# Mutating a minibinder against a Rhizobium GGDEF-like protein

The target was a diguanylate cyclase (GGDEF)-like protein from Rhizobium, possibly a single domain of it. Its site comprised largely hydrophobic strands, the neighbouring helices and several loops.

Target sequence: MRSFSSTVEHFIDRRKHVATNAGGIVIAVIVDTLDDIGRRYGPQWADTVMQSLALIVQSSVRRGDLVARLATNELGIFLPGATLENARDIGTRIRTGVSAATFSADGAALSVAIRLGGISFDGPADFNQLRQLADQMAFERGDESDDIPISALPAA

Starting minibinder, 89 residues: HDITSEEFKEKLEELIEESEKELEKLEKKGKSKNGERNLRDFIEFLKDFRDDFEENFGDDAPDEEVTKVFKYLKSSFEIYKFFFENLFR

The predicted pose of the binder on its target:
Amino acid sequence: MRSFSSTVEHFIDRRKHVATNAGGIVIAVIVDTLDDIGRRYGPQWADTVMQSLALIVQSSVRRGDLVARLATNELGIFLPGATLENARDIGTRIRTGVSAATFSADGAALSVAIRLGGISFDGPADFNQLRQLADQMAFERGDESDDIPISALPAA
Amino acid sequence: HDITSEEFKEKLEELIEESEKELEKLEKKGKSKNGERNLRDFIEFLKDFRDDFEENFGDDAPDEEVTKVFKYLKSSFEIYKFFFENLFR
């Protein structure tokens, strides 16, 4: 007899164009230098940097992906139904876009450094937990080379 | 605390209604066509799932399984709602 869980999995596969396979990846994008920028140039320039970063991030994700501001120096990305490969490609595009961008405040060129960290989930998830874990990944290993560090949500 | 198949059907209908309200809010703001499309697809999925569940399981699905599925669907909605309320401009 086919289980309800197997039936749900089969039903979701038939609807794969729908970004609701009950999972995905949350990515944190953290700007290490933003507090310094705010102190030196004022909070309006920190916000301008975050807006420029958001445009880079938005151009790096797919049409179905969402970008939100999670904190003063942090953007969140929700990649519904994404694979780890999808998220790694996005991380690479974000780093490339930040490296190529010119950030400025009050006419001065700025150095903008980011951290990336991600959490994949495939079951029921609380967003606060996902964010906390993505933040942890970003802080622990998020300034390393090309690959975004992504961990799986631990079982409860 | 597990829910029953009857409770699942009621909660799923409520989730559809909540999702439709969020779509209305997002459409009035006009800030994200992709968000609107994603939420419409989510609502369509919920409605299709509701109809298929009623036809294929009625009140016969195990409480533990429907509870897990509802938590999945609710958590997906709450993540979408958070992002729609905080979309970066």

All structures and effects described here were predicted, and none was measured. Each round mutated the binder and compared the result with the parent, the best design up to that point.

## Round 1: valine in place of Phe88

This mutation came out level in the prediction, and the parent stayed. In the binder's terminal loop, Phe88 had rested against the target's Met50, Gln51, Ala54, Arg69 and Leu75. Valine kept Ala54 and Arg69, reached Gln58, Val67 and Ala68, and formed a backbone hydrogen bond with Val67. A large ring seemed dispensable here.

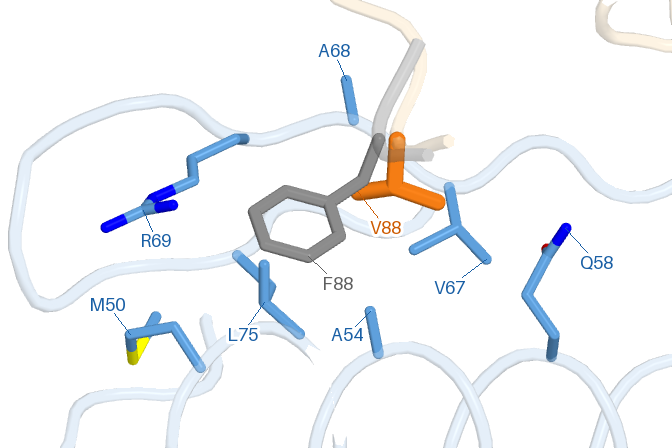
Valine (orange) in place of Phe88 (gray), with target residues in blue, including Ala54, Val67 and Arg69. Dashes in these pictures mark polar contacts in a single prediction; the description keeps to bonds found in a majority of the models.

## Round 2: isoleucine in place of Phe45, histidine in place of Lys68, glutamine in place of Phe83

The variant fell far behind in the prediction and could not be placed reliably on the target. Binder Phe45 had covered the target's Phe11, Ile12, Arg15 and Thr20, while Lys68 only grazed Pro124. Phe83 had sat among the target's Leu66, Val67, Ala68, Gly76, Ile77, Phe78 and Phe127. Polar glutamine plausibly suited that patch poorly, but no mutation could be blamed individually.

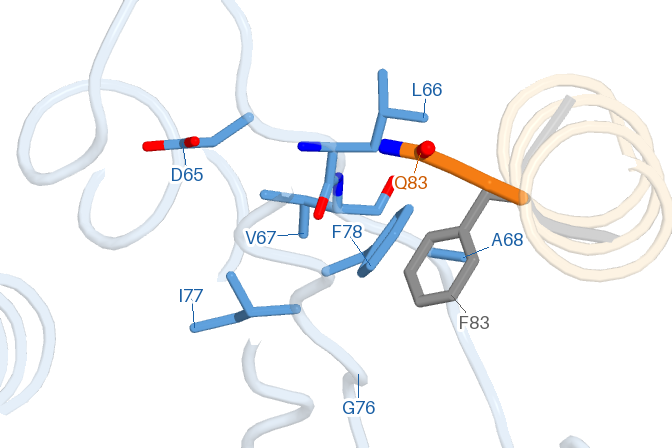
Glutamine in place of Phe83, overlaid on the parent's pose near target Leu66, Ala68 and Phe78.

## Round 3: leucine in place of Asp41

Leucine was expected to reduce affinity and was dropped. Asp41, in the binder's second helix, had touched the target's Val18. Although leucine might seem a natural partner for valine, the variant's pose was uncertain, and the contacts offered no explanation.

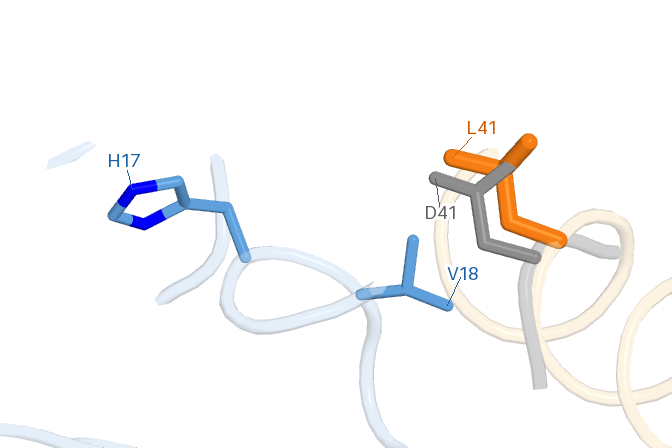
Leucine in place of Asp41, near target His17 and Val18.

## Round 4: glutamate in place of Arg37, glutamate in place of Phe45, proline in place of Phe88

Together these mutations came out ahead in the prediction and became the parent. Binder Arg37 had faced a like charge in the target's Arg63; glutamate formed a salt bridge with it. Glu45 gave up most of the phenylalanine's packing, and Pro88 settled against the target's Ala54, Val67 and Ala68. Elsewhere, binder Asp48 lost its salt bridge to target Arg15. The charge reversal was an attractive explanation, but was never tested alone.

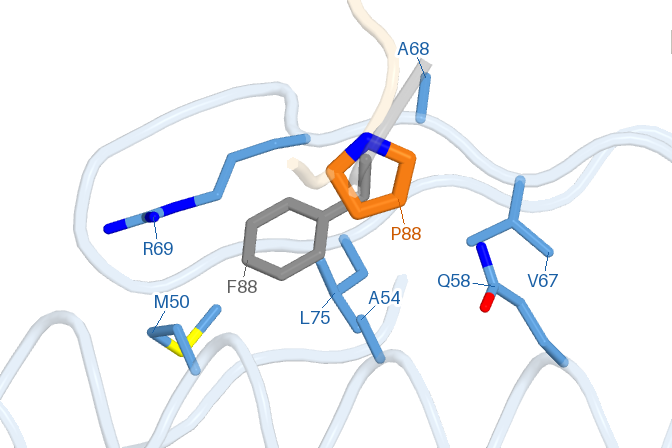
Proline in place of Phe88, near target Ala54, Val67 and Ala68.

## Round 5: arginine in place of Tyr80

A large gain in predicted affinity made this variant the next parent. Tyr80, in the binder's third helix, had hydrogen-bonded to the target's Ala19 backbone and lain against Leu66 and Phe78. Arginine kept that packing but bonded to the Asn21 backbone instead. The pose shifted, and binder Glu45 also hydrogen-bonded to Asn21. Arginine's long stem and polar tip probably suited this boundary between hydrophobic strands and an exposed loop backbone.

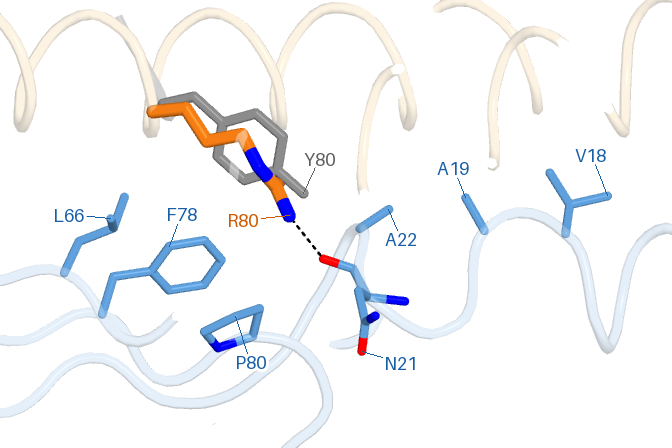
Arginine in place of Tyr80, near target Ala19, Asn21, Leu66 and Phe78.

## Round 6: asparagine in place of Pro88

The prediction put asparagine far behind the parent. Proline had fitted against the target's Ala54, Val67 and Ala68, whereas asparagine made no lasting contact. Its amide was probably a poor match for those nonpolar residues.

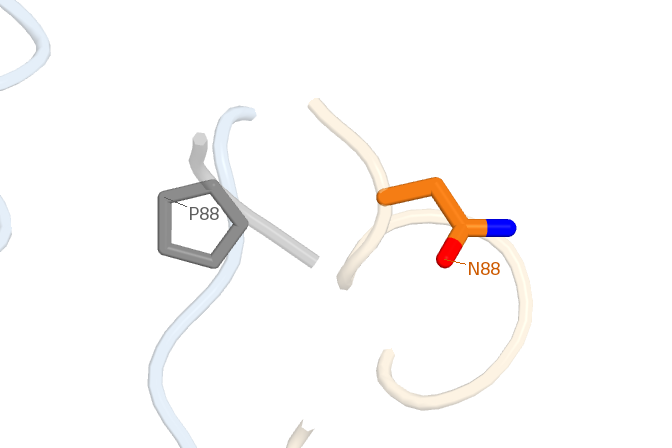
Asparagine in place of Pro88, with the parent overlaid on the variant's pose.

## Round 7: glycine in place of Phe53, aspartate in place of Ser76, isoleucine in place of Leu87

This combination was expected to reduce affinity sharply and was discarded. Binder Phe53 had leaned on target Phe11, and Ser76 had hydrogen-bonded to the target's Ala22 backbone. Neither replacement held a contact, position 87 remained peripheral, and the pose moved. Glycine can destabilize a helix, and aspartate cannot donate serine's hydrogen bond, so either might have contributed.

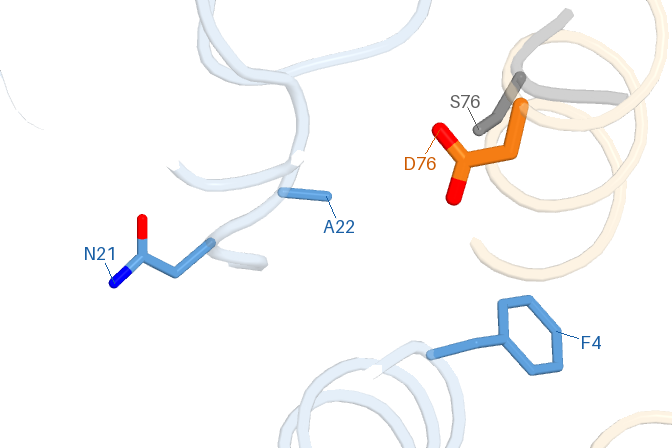
Aspartate in place of Ser76, near target Asn21 and Ala22.

## Round 8: aspartate in place of Phe83

Aspartate came out far behind in the prediction. The phenylalanine's broad contact with the target's strands and Phe127 shrank to a brush with Ala68, and binder Pro88 lost target Val67 and Ala68. This single mutation suggested that the patch needed a large hydrophobic group and would not readily bury a charge.

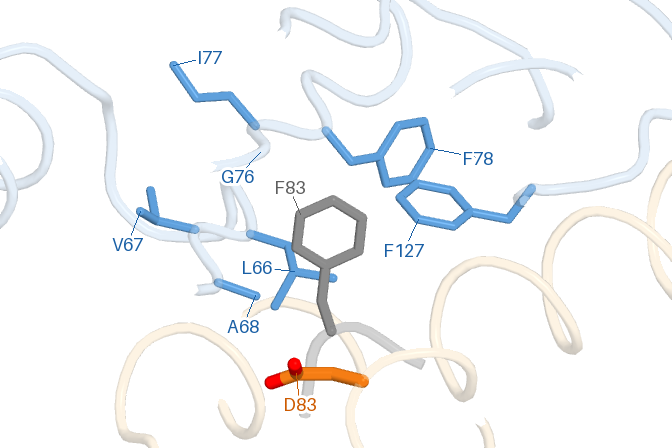
Aspartate in place of Phe83, near target Leu66, Ala68, Phe78 and Phe127.

## Round 9: glutamine in place of Pro88

Predicted affinity declined, though less than with asparagine. Glutamine likewise failed to maintain proline's contacts with the target's Ala54, Val67 and Ala68. A longer reach apparently did not make an amide suitable.

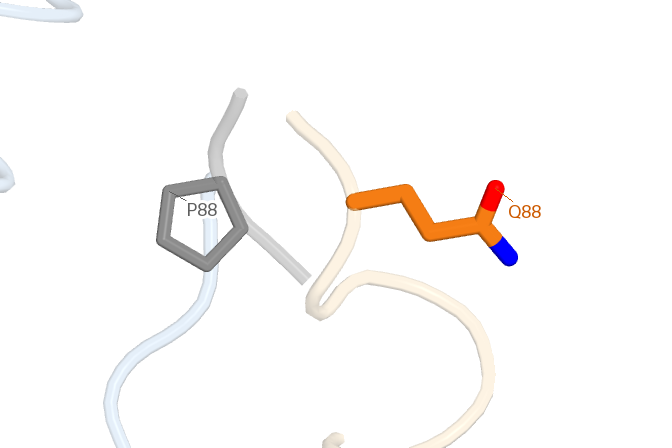
Glutamine in place of Pro88, with the parent overlaid on the variant's pose.

## Round 10: tyrosine in place of Glu45, methionine in place of Glu65, leucine in place of Lys71

The variant drew level in the prediction, leaving the parent in place. Binder position 45 lost its hydrogen bond to target Asn21, and position 65 lost both Phe11 packing and a salt bridge to Arg15. Leu71 touched the target's Pro124 as lysine had. Either the lost interactions mattered little or the mutations offset one another.

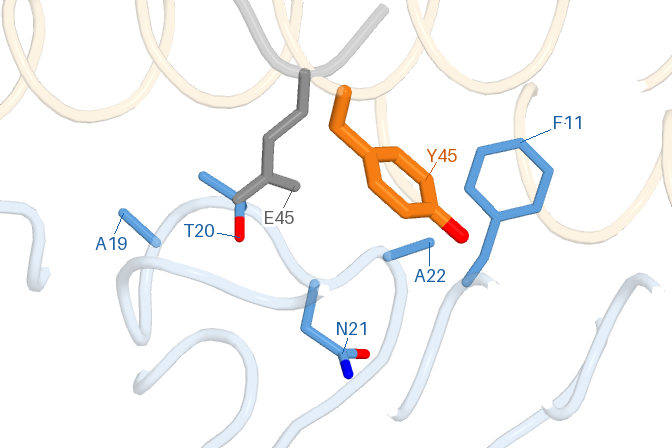
Tyrosine in place of Glu45, near target Asn21 and Ala22.

## Round 11: valine in place of Pro88

Predicted affinity was essentially unchanged, so proline stayed. Valine retained the target's Ala54, Val67 and Ala68 and added Arg69. Its backbone also hydrogen-bonded to Val67, though binder Ile79 and Phe83 lost some packing. Nonpolar character seemed to matter more here than proline's rigidity.

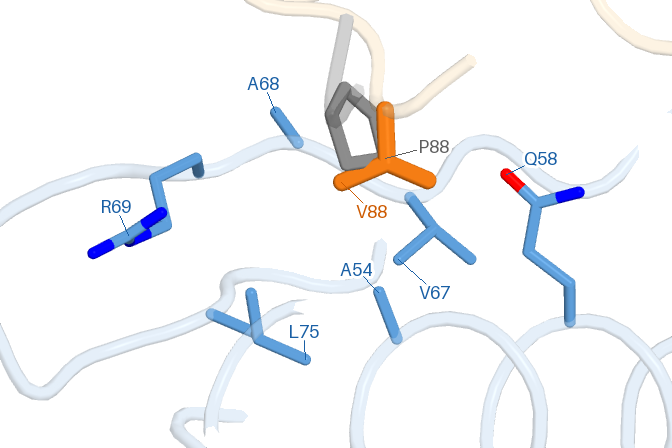
Valine in place of Pro88, near target Ala54, Val67, Ala68 and Arg69.

## Round 12: arginine in place of Pro88

Arginine was expected to reduce affinity greatly and was not kept. It found no stable partner where proline had nestled, and binder Asn86 lost its backbone hydrogen bond to target Arg69. As with the amides, a polar side chain appeared to dislodge the loop.

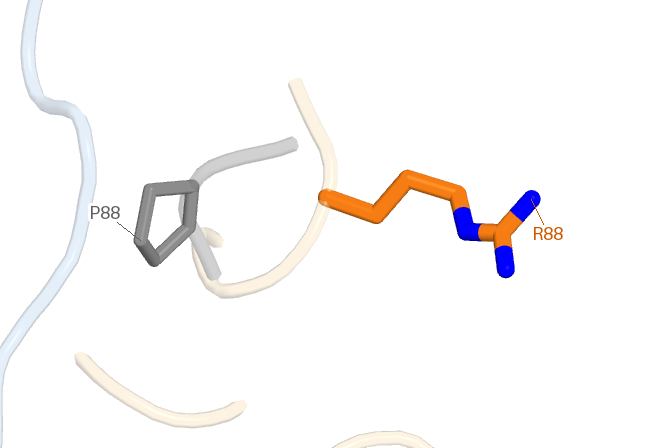
Arginine in place of Pro88, with the parent overlaid on the variant's pose.

## Round 13: aspartate in place of Asn34, arginine in place of Glu45, arginine in place of Tyr72

These mutations came out even with the parent in the prediction and were not retained. Asp34 lost the asparagine's hydrogen bonds to the target's Arg62 and Asp65 backbones, while Arg45 still touched Asn21. Arg72 kept much of the tyrosine's packing and exchanged a backbone hydrogen bond with target Gly23 for one with Asp122, but approached the like charge of Arg15. Gains and losses may have cancelled.

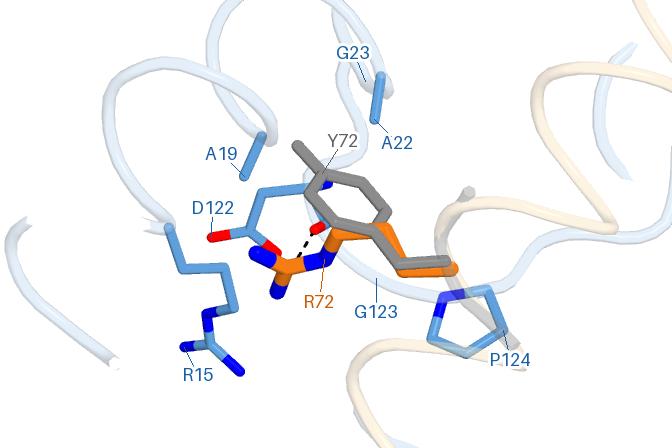
Arginine in place of Tyr72, near target Arg15, Asp122 and Pro124.

## Round 14: alanine in place of Val66

Alanine made no clear difference to predicted affinity, and valine remained. In the binder's third helix, Val66 had pressed against the target's Phe11, which alanine scarcely reached. Binder Glu65 again lost its salt bridge to Arg15, suggesting that neither interaction was essential.

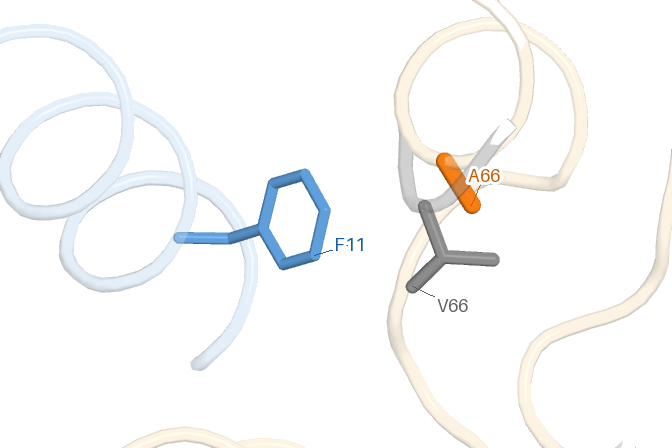
Alanine in place of Val66, beside target Phe11.

## Round 15: tyrosine in place of Lys68

Tyrosine was expected to enhance affinity and was kept. Binder Lys68 had lain near the target's positively charged Arg15; the neutral ring rested against Pro124 instead. Binder Asp41 gained a backbone hydrogen bond to target Asn21, while Glu45 lost its own bond to that residue. Relief of repulsion and aromatic packing against proline could both have helped.

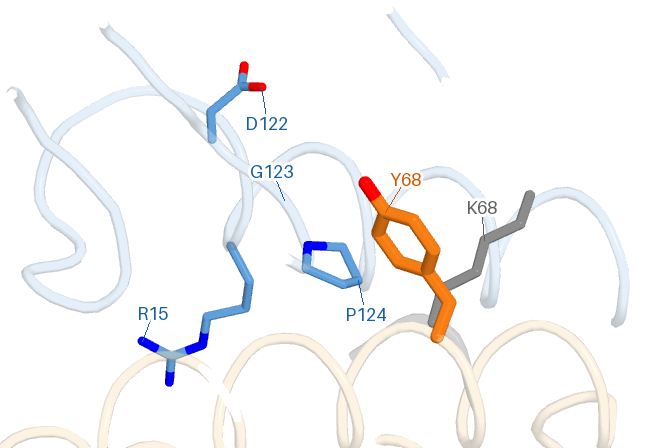
Tyrosine in place of Lys68, near target Arg15 and Pro124.

## The final design

The best design carried Glu37, Glu45, Tyr68, Arg80 and Pro88. It came out far ahead of the start in the prediction, with a confidently modelled interface.

Final sequence: HDITSEEFKEKLEELIEESEKELEKLEKKGKSKNGEENLRDFIEELKDFRDDFEENFGDDAPDEEVTYVFKYLKSSFEIRKFFFENLPR

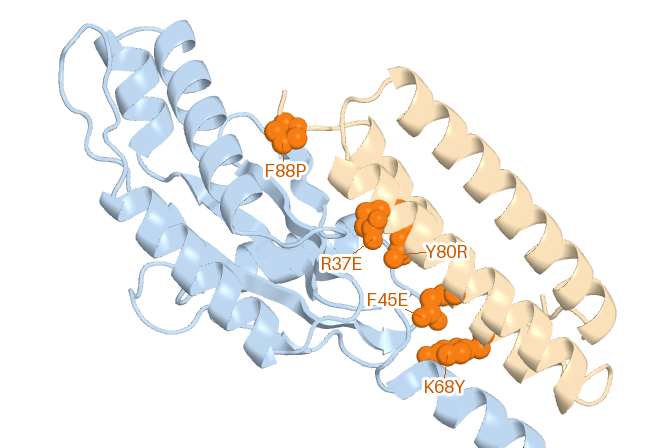
The final complex, with the target pale blue, the binder pale orange and the mutated side chains as orange spheres.

## What the target wanted from a binder

The predictions favored a hydrophobic centre, with binder Phe83 on the target's strands, flanked by Ile79, Phe82 and Phe84. They favored arginine at binder position 80, spanning Leu66, Phe78 and the Asn21 backbone, and tyrosine at 68, against Pro124. Position 88 suited a nonpolar residue such as proline or valine. Glu37 opposite target Arg63, Phe53 against Phe11 and Ser76 beside Ala22 also belonged to the favored interface, though they were tested only in combinations. Binder positions 45 and 66 appeared more forgiving.

The predictions argued against aspartate at 83, polar or charged side chains at 88 and, in the starting design, leucine at 41.